# Fitting a nanobody to the helical face of a core-binding domain

The surface covered by this nanobody is a largely helical face of a core-binding (CB) domain-containing protein from Eubacteriales. Leucine and isoleucine side chains lie there among polar residues, and all three of the binder's complementarity-determining regions (CDRs) reach the site. The structures and binding outcomes described here come from computation, not experiment.

Target sequence: MSQVNVKKRGTKWQYVFEGAKIDGKRKRITKSGFRTKKEALEAGVAALAEYNNAGAHFEPSEISVSDYMDYWYKNYTLTNCKYNTQQGYGRIIKNHIKPAIGLYKLKSLTPSILQEFINGKYKSGYSKNYLINMITVLSGSLK

Starting nanobody: DVQLQASGGGSVQAGGSLRLSCVASQNVSGFLLLGWYRQVPGSQRERVALIILRNIDYAGSVEGRFTISRDNAKNSIYLQMNNLKPEDSAVYYCRAITFGDYWGQGTQVTVSS

Residues are numbered sequentially along each chain, not by an antibody scheme. Each design is compared with the current lead, initially the starting nanobody.

## 1. F31Y, L32M and T98W

In the binder's CDR1, Phe31 makes a backbone hydrogen bond to target Gln115, and Leu32 rests against target Leu114, Gln115 and Ile135. Thr98 in CDR3 grazes target Ser139. Modeling suggests that the three mutations loosen binding relative to the current lead. No reliable binding geometry emerges, and the loss cannot be assigned to any one of them.

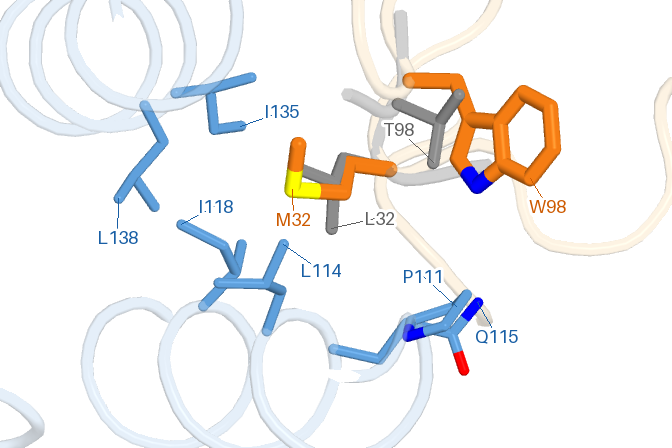
L32M and T98W near target Leu114, Gln115 and Ile135, with old side chains gray, new ones orange and target residues blue. Dashes in these pictures mark polar contacts in a single prediction; the text follows the consensus of the predictions, so the two can differ.

## 2. L32R and L33P

Both CDR1 leucines meet nonpolar target residues: Leu32 reaches Leu114 and Ile135, and Leu33 reaches Ile132. In this variant, predicted recognition is far poorer, and the binder's placement is uncertain. Burying a charge could be responsible, as could constraining the backbone with proline.

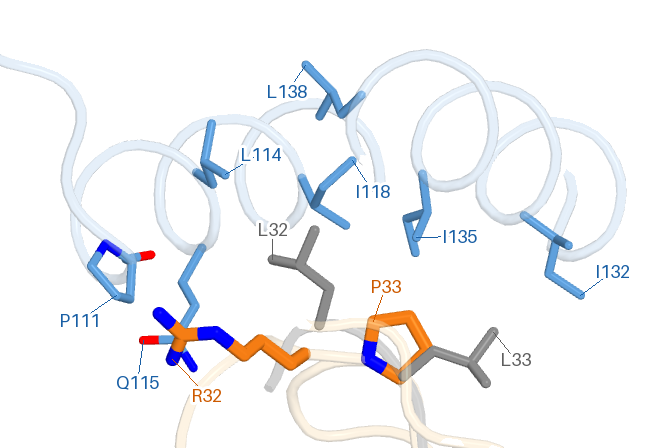
L32R and L33P, overlaid on the earlier pose, near target Leu114, Ile132 and Ile135.

## 3. D101W

Asp101 in CDR3 only brushes target Ser139. I would call D101W a heavy predicted loss for binding. The complex is too uncertain to supply an explanation, though a bulky ring in place of a small acid may disturb the loop's shape.

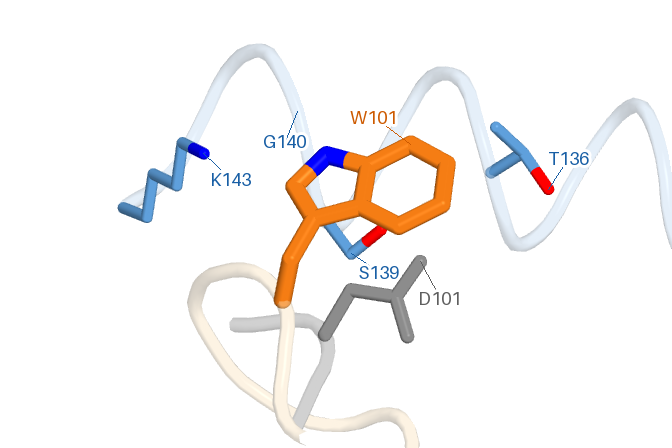
D101W, overlaid on the earlier pose, near target Ser139 and Lys143.

## 4. F99Y and G100N

Phe99 in CDR3 contacts target Leu109, Thr110, Pro111, Leu114 and Leu142, and shares a backbone hydrogen bond with Lys143. Binder Gly100 lightly touches target Ser139 and Lys143. The computed effect of changing both is a looser hold. No dependable pose results; the added hydroxyl or the loss of glycine's flexibility might be the cause.

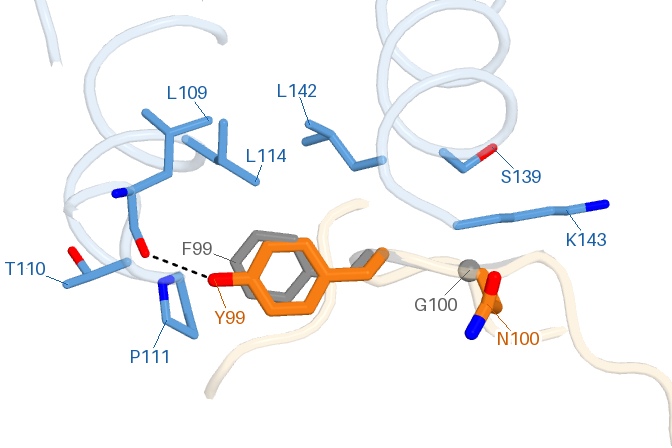
F99Y and G100N near target Pro111, Ser139, Leu142 and Lys143.

## 5. I97M and T98I

In CDR3, Ile97 lies against target Ile135, while Thr98 scarcely reaches Ser139. In summary, the pair is a predicted improvement, and this design becomes the current lead.

Met97 spans target Ile135, Thr136 and Ser139, and binder Ile98 and Gly100 form backbone hydrogen bonds to Ser139. Binder Leu33 gains Ile135, while Phe99 gives up Leu109 and its bond to Lys143. The longer, flexible methionine may help seat the loop along the helix, although neither mutation is tested alone.

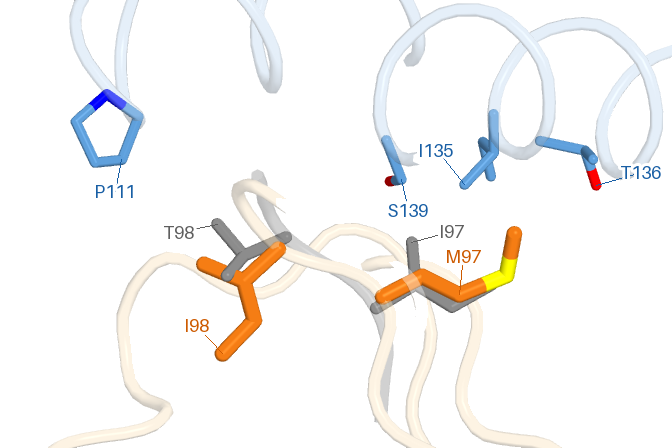
I97M and T98I near target Pro111, Ile135, Thr136 and Ser139.

## 6. I52Q, F99I and Y102E

Ile52 in CDR2 touches target Ile132. In CDR3, Phe99 covers target Thr110, Pro111, Leu114 and Leu142, whereas Tyr102 has no steady partner. The model suggests that these mutations loosen binding greatly. It offers no trustworthy arrangement, but placing polar glutamine beside Ile132 is one plausible cost.

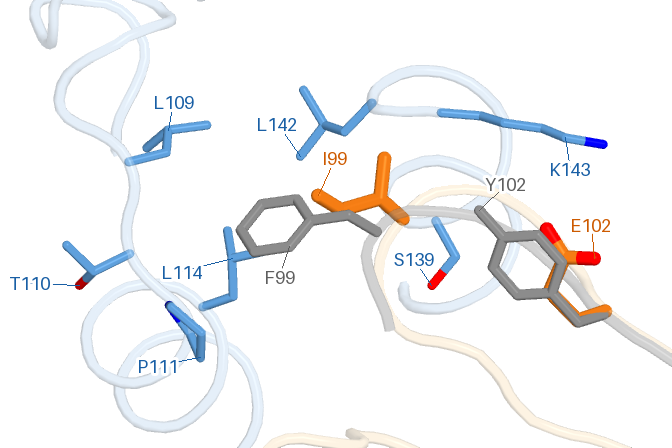
F99I and Y102E, overlaid on the earlier pose, near target Pro111, Leu114 and Leu142.

## 7. D57T and M97F

Asp57 in CDR2 forms a salt bridge with target Lys128, and binder Met97 lies along Ile135, Thr136 and Ser139. In the double variant, recognition is predicted to be far poorer than in the current lead. The binder has no well-defined position. Threonine cannot keep the salt bridge, and a rigid ring may fit badly where methionine can bend.

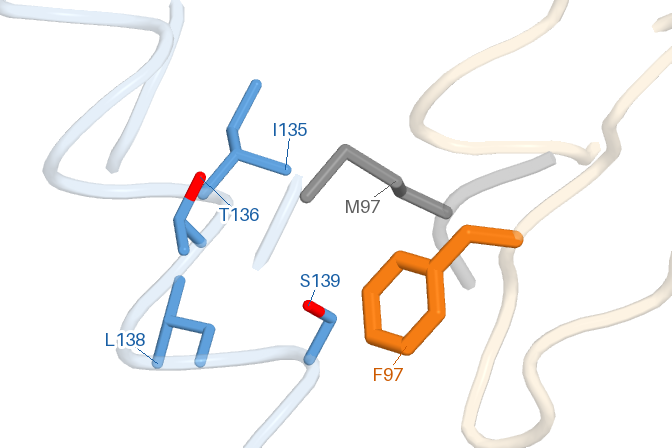
M97F near target Ile135, Thr136 and Ser139.

## 8. L53N and M97Y

Leu53 in CDR2 sits against target Gln115, Ile118 and Asn119, while binder Met97 meets the helix bearing Ile135. I would judge this pair a large loss in predicted binding. With no reliable pose, the reason is conjecture: position 97 may reject aromatic rings, or asparagine may cover Ile118 poorly.

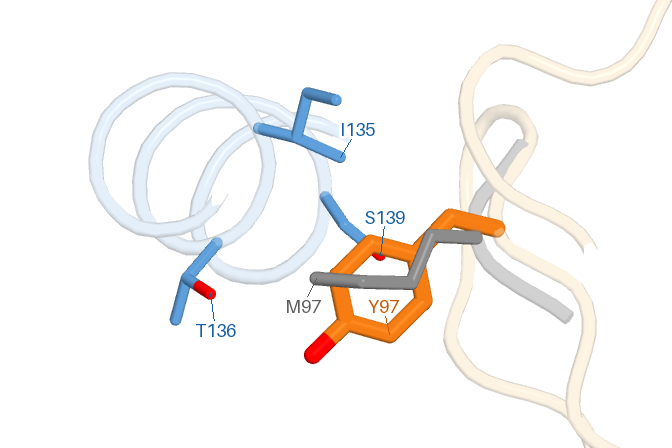
M97Y near target Ile135, Thr136 and Ser139.

## 9. L53V

This mutation removes one carbon from the CDR2 side chain facing target Gln115, Ile118 and Asn119. Its predicted effect is a tighter hold, and the design becomes the current lead.

Val53 keeps all three contacts. Binder Leu50 gains target Ile132, while binder Asn55 loses its hydrogen bond to Tyr122 and Phe99 leaves Thr110. A more compact hydrophobic residue perhaps lets CDR2 settle better.

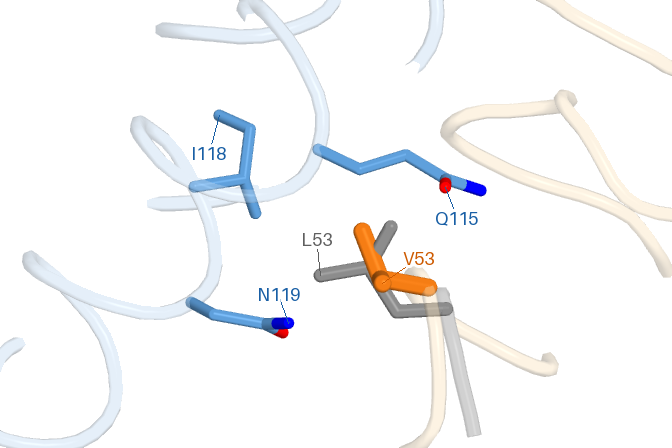
L53V near target Gln115, Ile118 and Asn119.

## 10. I98L and F99G

In the current lead, Ile98 touches target Pro111, and Phe99 touches Pro111, Leu114 and Leu142. Overall, the computed change is neutral, and the pair is not retained. Leu98 and Gly99 only skim the target, while binder Ile52 gains Tyr122. The phenyl ring thus appears dispensable in this setting, despite its broad contact.

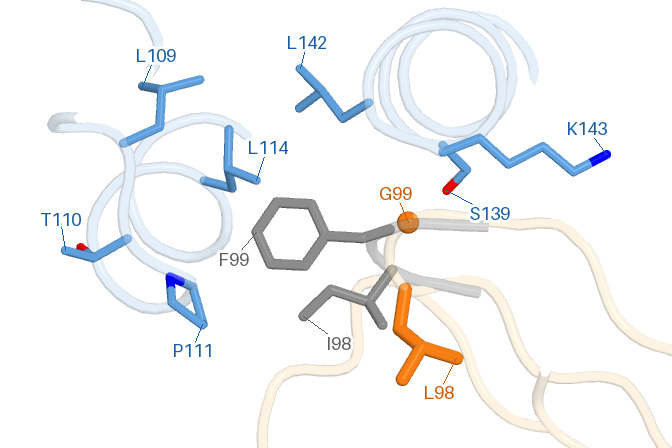
I98L and F99G near target Pro111, Leu114 and Leu142.

## 11. L50I and I52L

In CDR2, Leu50 meets target Ile132, and Ile52 now lies against Lys128. The modeled complex suggests that exchanging these isomers leaves binding about the same, so the current lead stands. Both contacts persist, and binder Arg47 also reaches Ile132. Branching seems to matter little here.

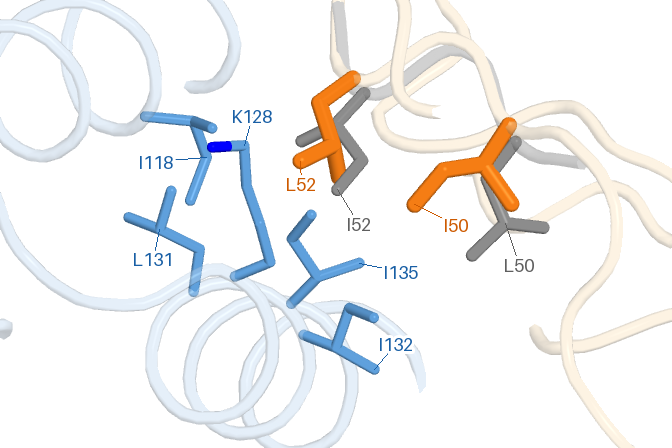
L50I and I52L near target Lys128 and Ile132.

## 12. F31Q and V53M

Binder Phe31 bonds through its backbone to target Gln115, and Val53 contacts Gln115, Ile118 and Asn119. In this variant, computed recognition is far poorer.

Gln31 preserves the backbone bond, but Met53 loses Asn119. Binder Ile98 leaves Pro111, although Asn55 and Phe99 recover their links to target Tyr122 and Thr110. Those links were also present with Leu53, hinting that a longer side chain undoes the fit valine allows. Removing the ring at position 31 may contribute too.

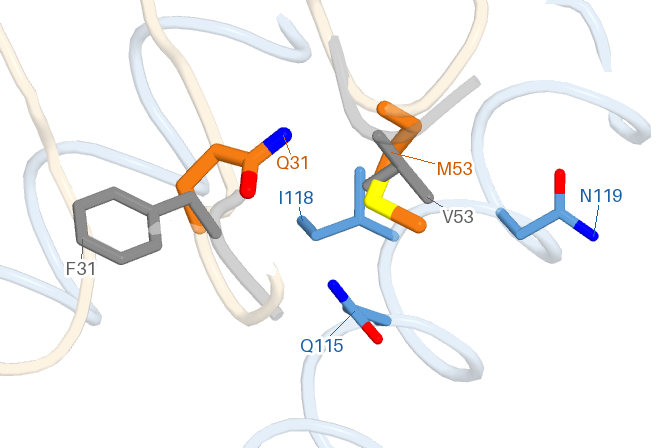
F31Q and V53M near target Gln115, Ile118 and Asn119.

## 13. R54K

Arg54 in CDR2 forms a salt bridge with target Glu116. I would call R54K neutral for predicted binding, and it is not carried forward. Lys54 loses the bridge and merely grazes target Asn119, which suggests that this ion pair contributes little.

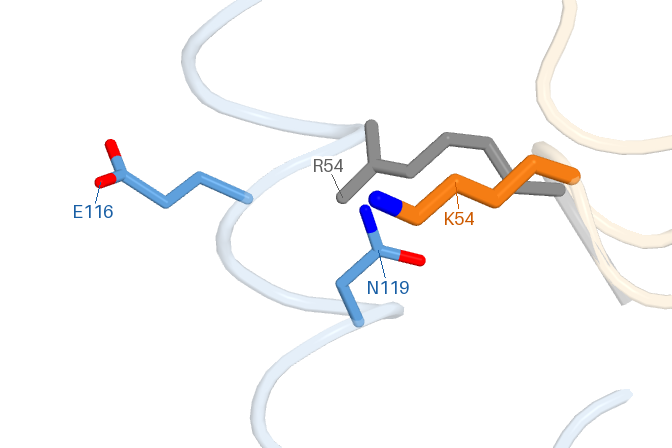
R54K near target Glu116 and Asn119.

## 14. D57N

Binder Asp57 rests against target Lys128, and asparagine keeps its shape while removing its charge. The expected effect on the binder's hold is a loosening. Asn57 still touches Lys128, but binder Arg47 now approaches that lysine too. The acid probably helps offset repulsion between these positive groups.

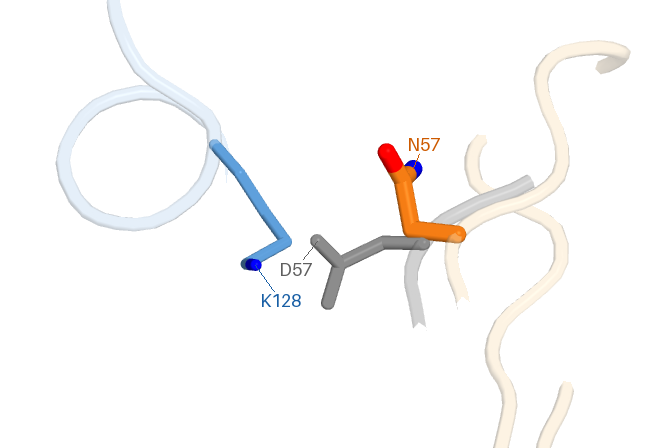
D57N beside target Lys128.

## 15. S29E, R54Y and D57T

Ser29 in CDR1 makes a backbone hydrogen bond to target Gln115, while binder Arg54 pairs with Glu116 and Asp57 touches Lys128. Taken together, the mutations are predicted to be neutral, and the current lead stays.

Glu29 keeps the backbone bond, Tyr54 lies on target Asn119, and Thr57 hydrogen-bonds to Lys128. Binder Arg47 replaces Leu50 against Ile132, Gly30 loses its bond to Gln115, and Ile98 leaves Pro111. Threonine's hydrogen bond may partly substitute for the charge, though the other mutations could mask a cost.

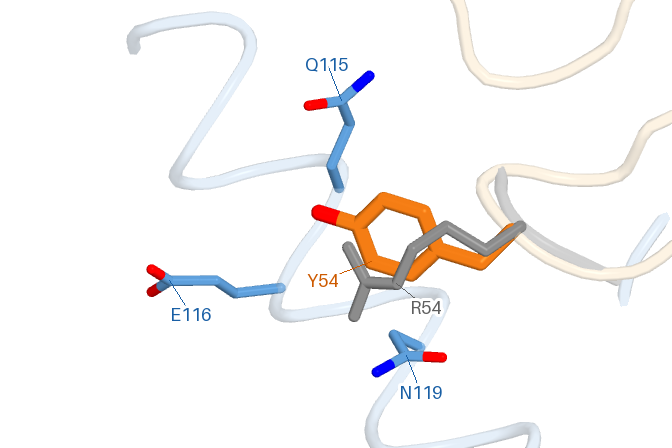
R54Y near target Gln115, Glu116 and Asn119.

## 16. V28I, L50W and I98L

Val28 in CDR1 has no steady target contact, Leu50 in CDR2 touches target Ile132, and Ile98 in CDR3 touches Pro111. In sum, the prediction is an improvement, and all three mutations are kept.

Trp50 covers both Lys128 and Ile132, while Leu98 retains Pro111 and Ile28 still lacks a partner. The broad indole ring plausibly suits the isoleucine and the lysine's hydrocarbon stem, but its contribution is not isolated.

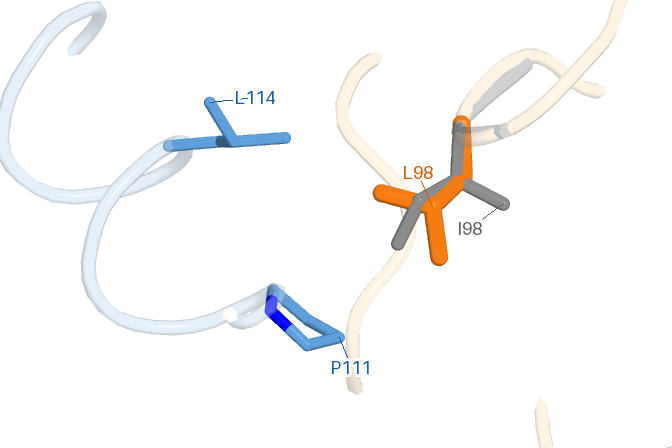
I98L near target Pro111 and Leu114.

## What the target favors

Design 16 is the best overall, with predicted binding far better than that of the starting nanobody. Its net mutations are V28I, L50W, L53V, I97M and T98L.

Final sequence: DVQLQASGGGSVQAGGSLRLSCVASQNISGFLLLGWYRQVPGSQRERVAWIIVRNIDYAGSVEGRFTISRDNAKNSIYLQMNNLKPEDSAVYYCRAMLFGDYWGQGTQVTVSS

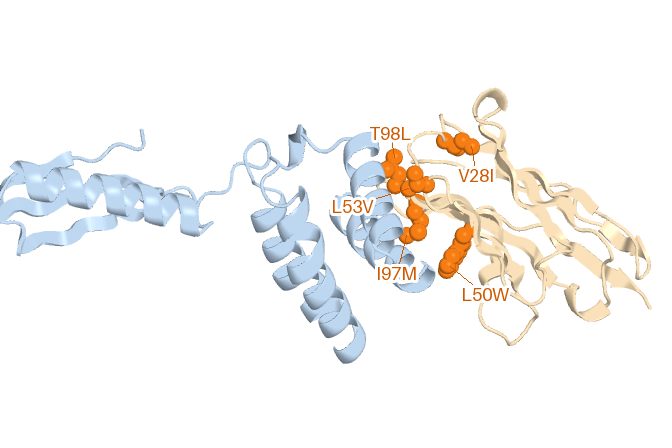
The final complex, with the target pale blue, the binder pale orange and side chains that differ from the start as orange spheres.

The predictions favor hydrophobic packing supported by backbone hydrogen bonds, from binder residues 29 to 31 to target Gln115 and from Gly100 to Ser139. Binder leucines 32 and 33 cover target Leu114, Ile132 and Ile135. The preferred design places compact valine at 53, flexible methionine at 97, aliphatic residues at 52 and 98, and tryptophan at 50. Aspartate at 57 complements target Lys128, although threonine is tolerated in one combination. The Arg54 salt bridge and the Phe99 ring appear less essential.

The predictions argue most directly against tryptophan at binder position 101 and asparagine at 57, each tested alone. Evidence from combined mutations also disfavors charge or proline at 32 and 33, aromatic rings at 97, glutamine at 52, and polar or long side chains at 53.